Scientist: This site on a MEDS domain-containing protein from an Acidobacteriota bacterium mixes exposed strand backbone, hydrophobic patches and charged side chains. How does a binder cover the greasy parts while satisfying the polar ones?

The target is: MGEVRQFQICYEGELTVGVSHVMRKLGAEPNFDQSWTVFLPAGRHSAPLVRYIRSHISHEARILVACTQFTTARDFLLVRHSLTPNADYSELHDAVHRLGVVVHLPFESTFVIQSDDRTDVQTLGRALSELCPDEELMLTGISHDWSFCNSGMSRMFVAGDAEYAQFRAF

The starting 80-residue minibinder is: MRILLEVVDATDAKSKKRAIGLSGDAVTPAFVYFNSEEAVEKFKKRGTRLFKRMLKMVPKSKKYSLVFTDLDTGEILEIN

Backbone model:
Amino acid sequence: MGEVRQFQICYEGELTVGVSHVMRKLGAEPNFDQSWTVFLPAGRHSAPLVRYIRSHISHEARILVACTQFTTARDFLLVRHSLTPNADYSELHDAVHRLGVVVHLPFESTFVIQSDDRTDVQTLGRALSELCPDEELMLTGISHDWSFCNSGMSRMFVAGDAEYAQFRAF
Amino acid sequence: MRILLEVVDATDAKSKKRAIGLSGDAVTPAFVYFNSEEAVEKFKKRGTRLFKRMLKMVPKSKKYSLVFTDLDTGEILEIN
Repeated sequence: MGEVRQFQICYEGELTVGVSHVMRKLGAEPNFDQSWTVFLPAGRHSAPLVRYIRSHISHEARILVACTQFTTARDFLLVRHSLTPNADYSELHDAVHRLGVVVHLPFESTFVIQSDDRTDVQTLGRALSELCPDEELMLTGISHDWSFCNSGMSRMFVAGDAEYAQFRAF
Repeated sequence: MRILLEVVDATDAKSKKRAIGLSGDAVTPAFVYFNSEEAVEKFKKRGTRLFKRMLKMVPKSKKYSLVFTDLDTGEILEIN
């Protein structure tokens, strides 16, 4: 008997009918902006989910899928915030970089951080939210089961291991 | 508004009691900040739908609760 897994889906790109369709098929619900949360049966993993979502998209998009880690002993932190045109996020992003080793991703508002910081999510989230009071913000622990795609038409790059992610996140 | 979203294993009263009020016992510790009450209410409705779908996938021997904690007021919303 496997347990249910929670995934966060982060998207940056055009919101087409295909995107809405695939999220509905997954049973995913938007949390804010271009991100969704979904619960799936055990045995599901981030990389196949990225591929599945990508198959419904015919244009350039950035897709990240990450499994939420259910313990205080988390492998990574996921930070995602909403975007306002012409806003200055330098203070927020500087604070994110101080949380640990930030994986270099092609997202404007989504960060994966390899962190040995054991500060609870409430304390970290409160501090970050004060740096972006006009934005919505999500902070959660995730496992090493996370993957992303940054390809226009023909390629998918998947990272789901901290060692692999550091190598690929230049 | 600062919301802590938690899915709590409430299979027995002892586990549920430990989990409510302490994020360390929660199974999905996530901080979510929304900039309006309207956004918070939308998120709670969506979270409820997600939670009900999740319940269809879990073993009947397991009992979970969805808990939203308003970190500014201390208000707790529990959904079974």

Colleague: The binder's second strand pairs with target L137 and L139, while its first helix lies across target E29 and F39. Structures and changes in binding all come from prediction, with nothing measured in a lab. Each trial is compared with the baseline, the best design so far.

Scientist: What do R2W in the first strand and A30V in the second do?

Colleague: The modelled interface improves greatly, and both enter the baseline. Arginine sat near the like-charged target R126. Tryptophan rests against target G125, R126, S129 and L137 and hydrogen-bonds to S129. Valine reaches target M138, where alanine made little contact. Less repulsion and better packing probably help, but the two contributions cannot be separated.

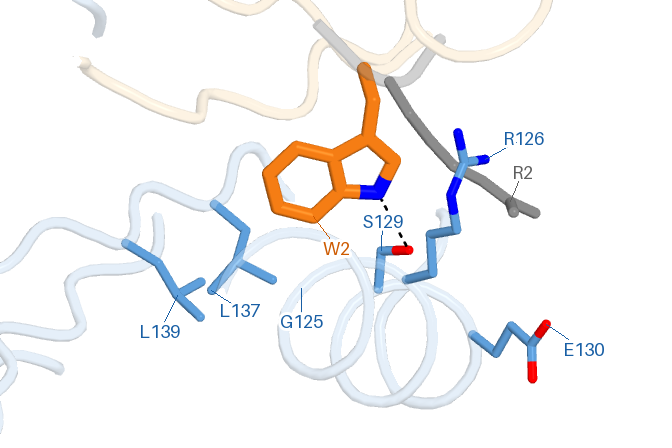
R2W beside target G125, R126, S129 and L137, with the old side chain gray, the new one orange and target residues blue. Only one of the repeated predictions is pictured each time, with dashes for its possible hydrogen bonds; some don't hold up in repeat predictions, and the text doesn't count them.

Scientist: What about A26R in a loop, with R46L in the helix?

Colleague: That pair comes out far behind in the prediction. Alanine grazed target F70, and the helix arginine lay against target E29 and P30. The variant cannot be placed reliably, so no new contacts explain the result.

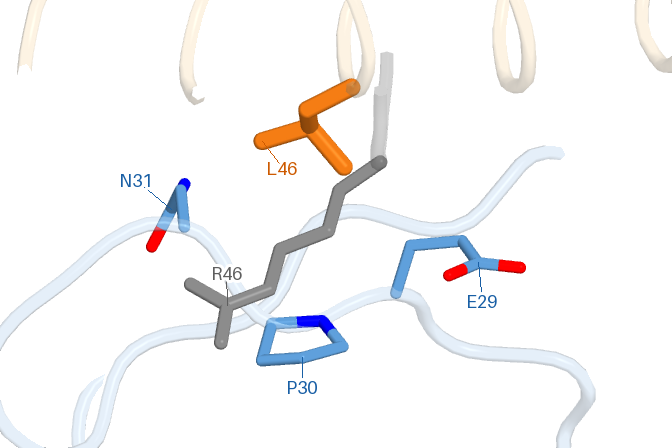
R46L near target E29, P30 and N31.

Scientist: And T28Y with V32A, both in the second strand?

Colleague: The modelled interface deteriorates. Tyrosine touches target M1, Q6 and F70 but gives up threonine's hydrogen bonds to target Q6 and Q69. Alanine largely loses valine's packing against target F32 and M138. Either loss could matter.

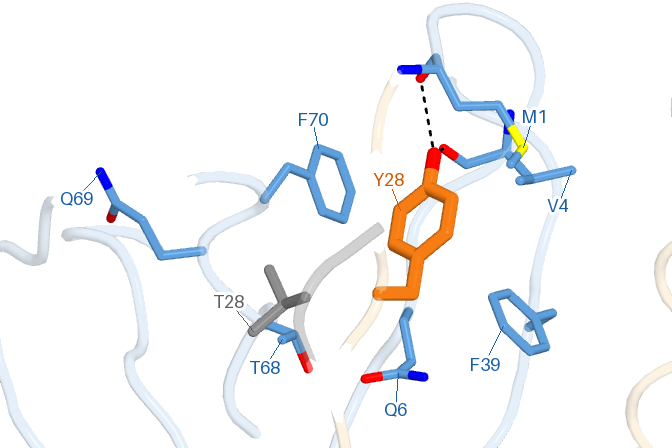
T28Y among target M1, Q6, Q69 and F70.

Scientist: How does the loop substitution S23L fare with V30S?

Colleague: It falls far behind in the prediction. Neither residue at binder position 23 has a steady target partner, while serine at 30 loses the packing on target M138. That suggests position 30 prefers a nonpolar side chain, though the trial does not isolate it.

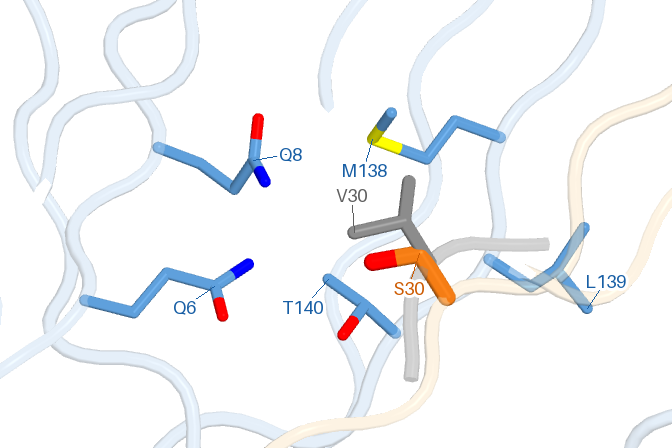
V30S beside target M138, L139 and T140.

Scientist: What happens with P29Q and V32I in the second strand?

Colleague: They come out ahead in the prediction and join the baseline. Glutamine keeps proline's contact with target F70 and the backbone hydrogen bond to target T140, and adds a hydrogen bond to target T71. Isoleucine, one carbon larger than valine, retains target F32 and M138 and also reaches N31. Both additions plausibly contribute.

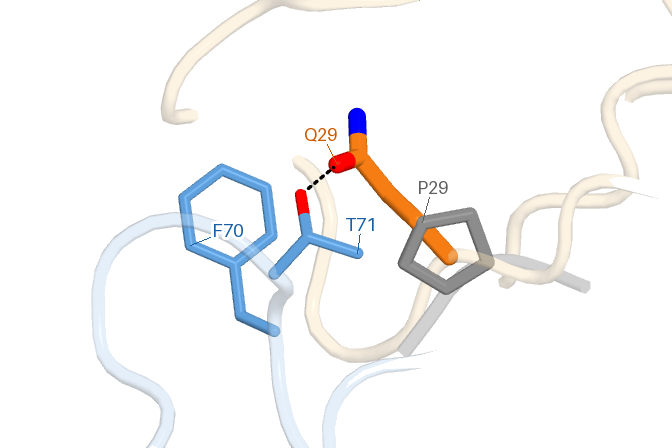
P29Q beside target F70 and T71.

Scientist: And F31Y in that strand, with N35K in the following loop?

Colleague: Here the modelled interface deteriorates. Tyrosine keeps the backbone pairing with target L139 but loses phenylalanine's contact with target T71. Lysine preserves asparagine's hydrogen bond to the target D134 backbone and adds packing along D134 to E136. The tyrosine hydroxyl may fit poorly near target V121, but either substitution could be responsible.

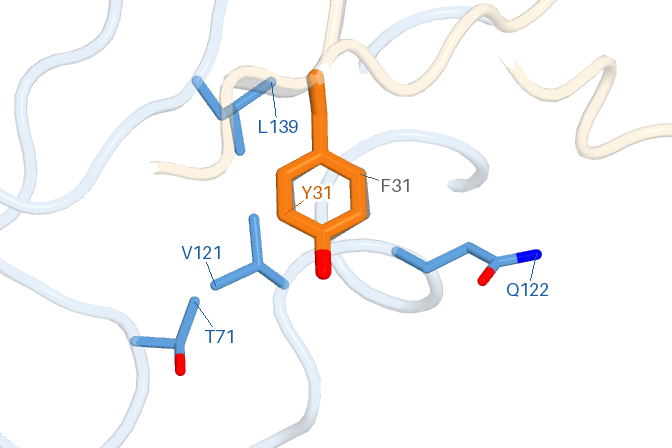
F31Y among target T71, V121, Q122 and L139.

Scientist: What does S23K do together with R46Y?

Colleague: The prediction is about level, so the baseline stays. Lysine gives the loop a new contact with target F70, while tyrosine keeps target P30 and loses E29. Arginine thus seems dispensable at binder position 46, although a gain and a loss could be cancelling.

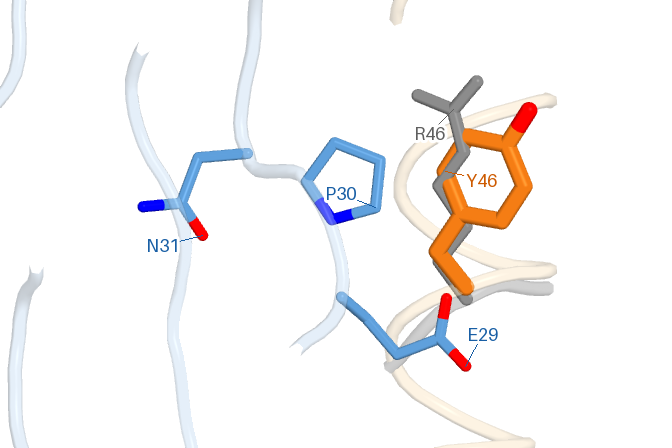
R46Y near target E29, P30 and N31.

Scientist: How about V27A in the second strand and R49P in the helix?

Colleague: The design lands far behind in the prediction. Valine touched target M1, and arginine formed a salt bridge with target E29. No dependable arrangement emerges for the variant. Proline lacks the backbone NH that helical hydrogen bonding needs, so a disrupted helix is one possible cause.

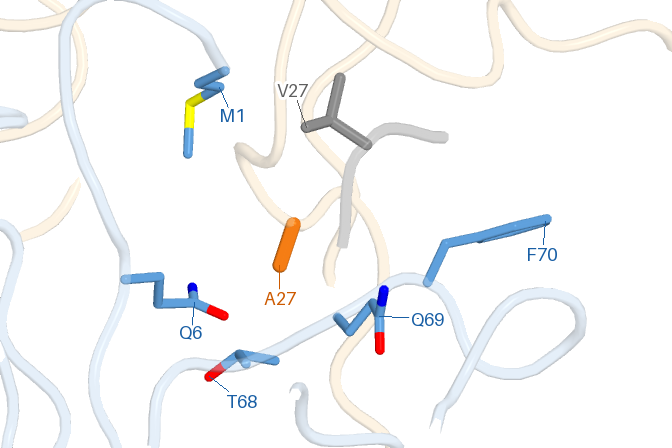
V27A, with the variant laid onto the earlier design's pose, near target M1, Q6 and F70.

Scientist: And F34V in the second strand, with P59A in a loop?

Colleague: The modelled interface deteriorates sharply. Binder position 34 only brushes the target before and after, and alanine loses proline's contact with target E3. These small changes hardly explain the outcome. Binder W2 also loses its hydrogen bond and binder V7 its packing, hinting at a wider shift.

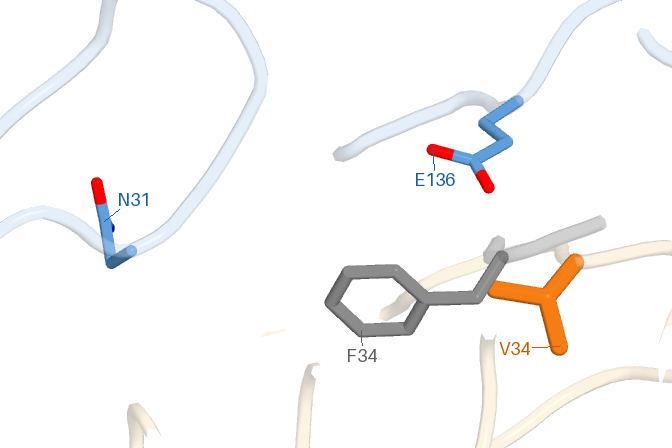
F34V near target N31 and E136.

Scientist: What follows from I32L in the strand and F43L in the helix?

Colleague: The modelled interface holds roughly steady, and neither is carried forward. Leucine at 32 keeps target F32 and M138 but loses N31, while leucine at 43 touches target N31 as phenylalanine did. Both positions appear to accept another sizeable hydrophobic residue.

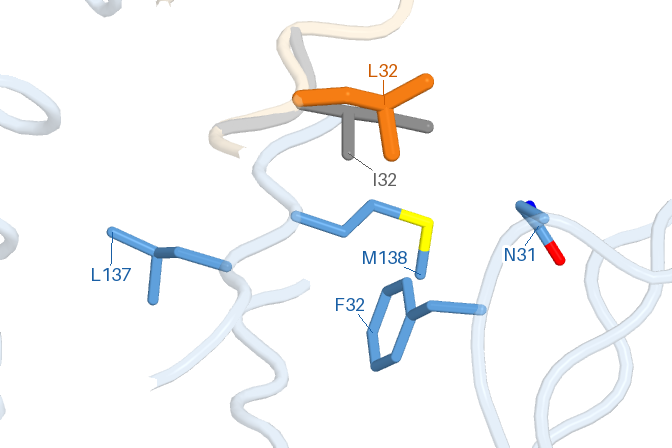
I32L among target N31, F32 and M138.

Scientist: What about the helix neighbours R49F and L50K?

Colleague: They come out far behind in the prediction. Phenylalanine loses the salt bridge to target E29 and finds no stable partner. Leucine spanned target E29, T37, V38 and F39, whereas lysine touches only E29. Swapping the charged and nonpolar positions probably mismatches both with the surface beneath.

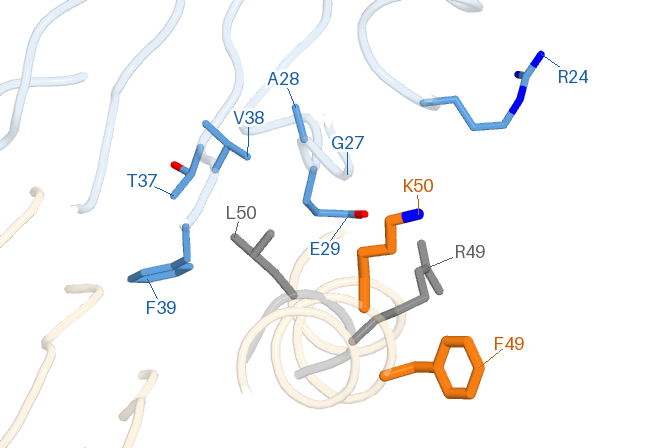
L50K and R49F near target E29, T37, V38 and F39.

Scientist: And R46L with R53M, also in the helix?

Colleague: This pair is far behind in the prediction too. Binder R46 lay against target E29 and P30, while binder R53 formed a salt bridge with E29 and a hydrogen bond to the target G27 backbone. Methionine's side chain cannot reproduce those bonds, which may matter, but the variant's placement is too uncertain to assign contacts.

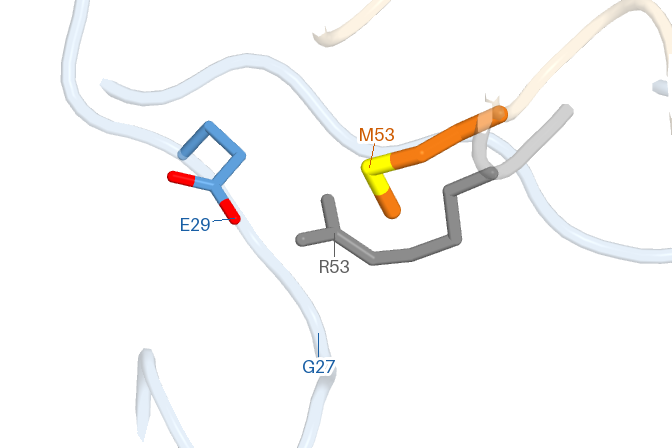
R53M near target G27 and E29.

Scientist: How does F31Y fare alongside L50F?

Colleague: The modelled interface deteriorates greatly. Tyrosine loses packing on target T71 and Q122. Phenylalanine keeps leucine's partners and adds target Q6, yet binder V7 loses target M1 and F39, and binder W2 its hydrogen bond. The larger ring may displace its surroundings, though F31Y remains a suspect too.

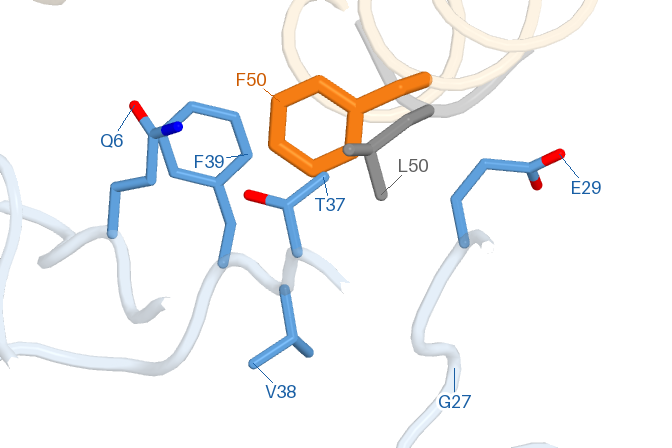
L50F among target Q6, E29, T37 and F39.

Scientist: What about N35P in the loop and M54I in the helix?

Colleague: The prediction puts them far behind. Proline lies along target D134 to E136 without asparagine's hydrogen bond. Methionine reached target M1, V4 and F39, but the shorter, branched isoleucine keeps only F39. Binder R53 also loses its salt bridge, so several losses may add up.

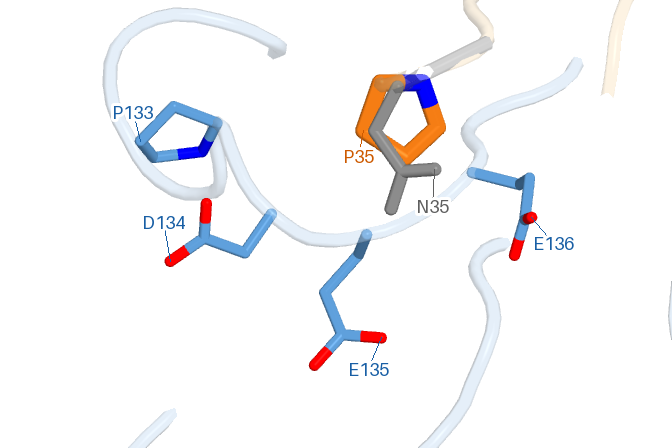
N35P beside target P133, D134, E135 and E136.

Scientist: And R49K with R53L?

Colleague: The modelled interface deteriorates steeply. Lysine preserves the salt bridge to target E29 from position 49. Leucine at 53 loses both its salt bridge and the hydrogen bond to target G27, which it now merely skims. That points to R53L as the likelier cause, without isolating it.

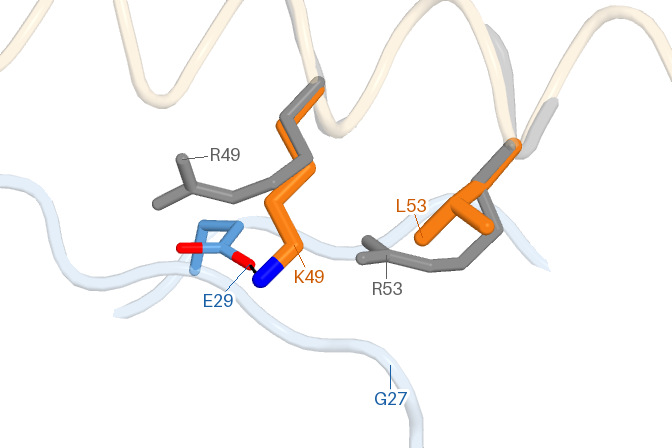
R53L and R49K near target G27 and E29.

Scientist: Which design is best overall?

Colleague: The one carrying R2W, P29Q, A30V and V32I. It comes out far ahead of the start in the prediction, with a confidently modelled interface.

Its sequence is: MWILLEVVDATDAKSKKRAIGLSGDAVTQVFIYFNSEEAVEKFKKRGTRLFKRMLKMVPKSKKYSLVFTDLDTGEILEIN

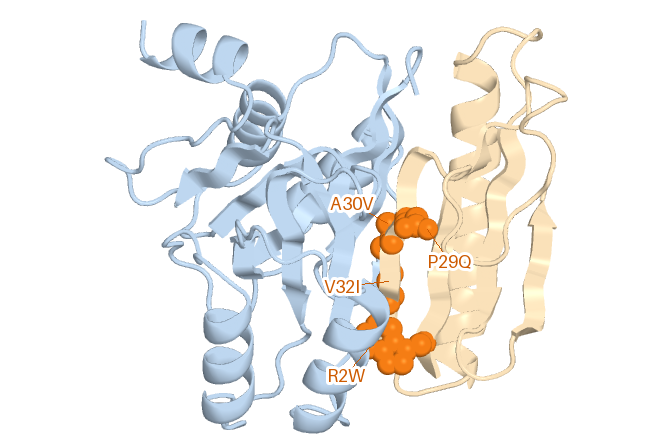
The whole final complex, with the target pale blue, the binder pale orange and side chains that differ from the start as orange spheres.

Scientist: So what does this target want from a binder?

Colleague: The predictions favor a strand whose F31 and Y33 pair with the backbone of target L139 and L137. Along it, they favor hydrogen-bonding side chains at binder positions 28 and 29, valine at 30, and isoleucine or leucine at 32, the latter two positions covering target M138. Near target R126, the preferred design has tryptophan rather than arginine at binder position 2.

On the helix, they favor positive charges at 49 and 53 facing target E29, with R53 also bonding to the target G27 backbone, and nonpolar L50 and M54 over target F39. They argue against removing those charges, putting proline at 35 or 49, serine at 30, tyrosine at 31 or alanine at 32, and reshaping 50 or 54. Since substitutions always came in pairs, each preference for a single position remains an inference.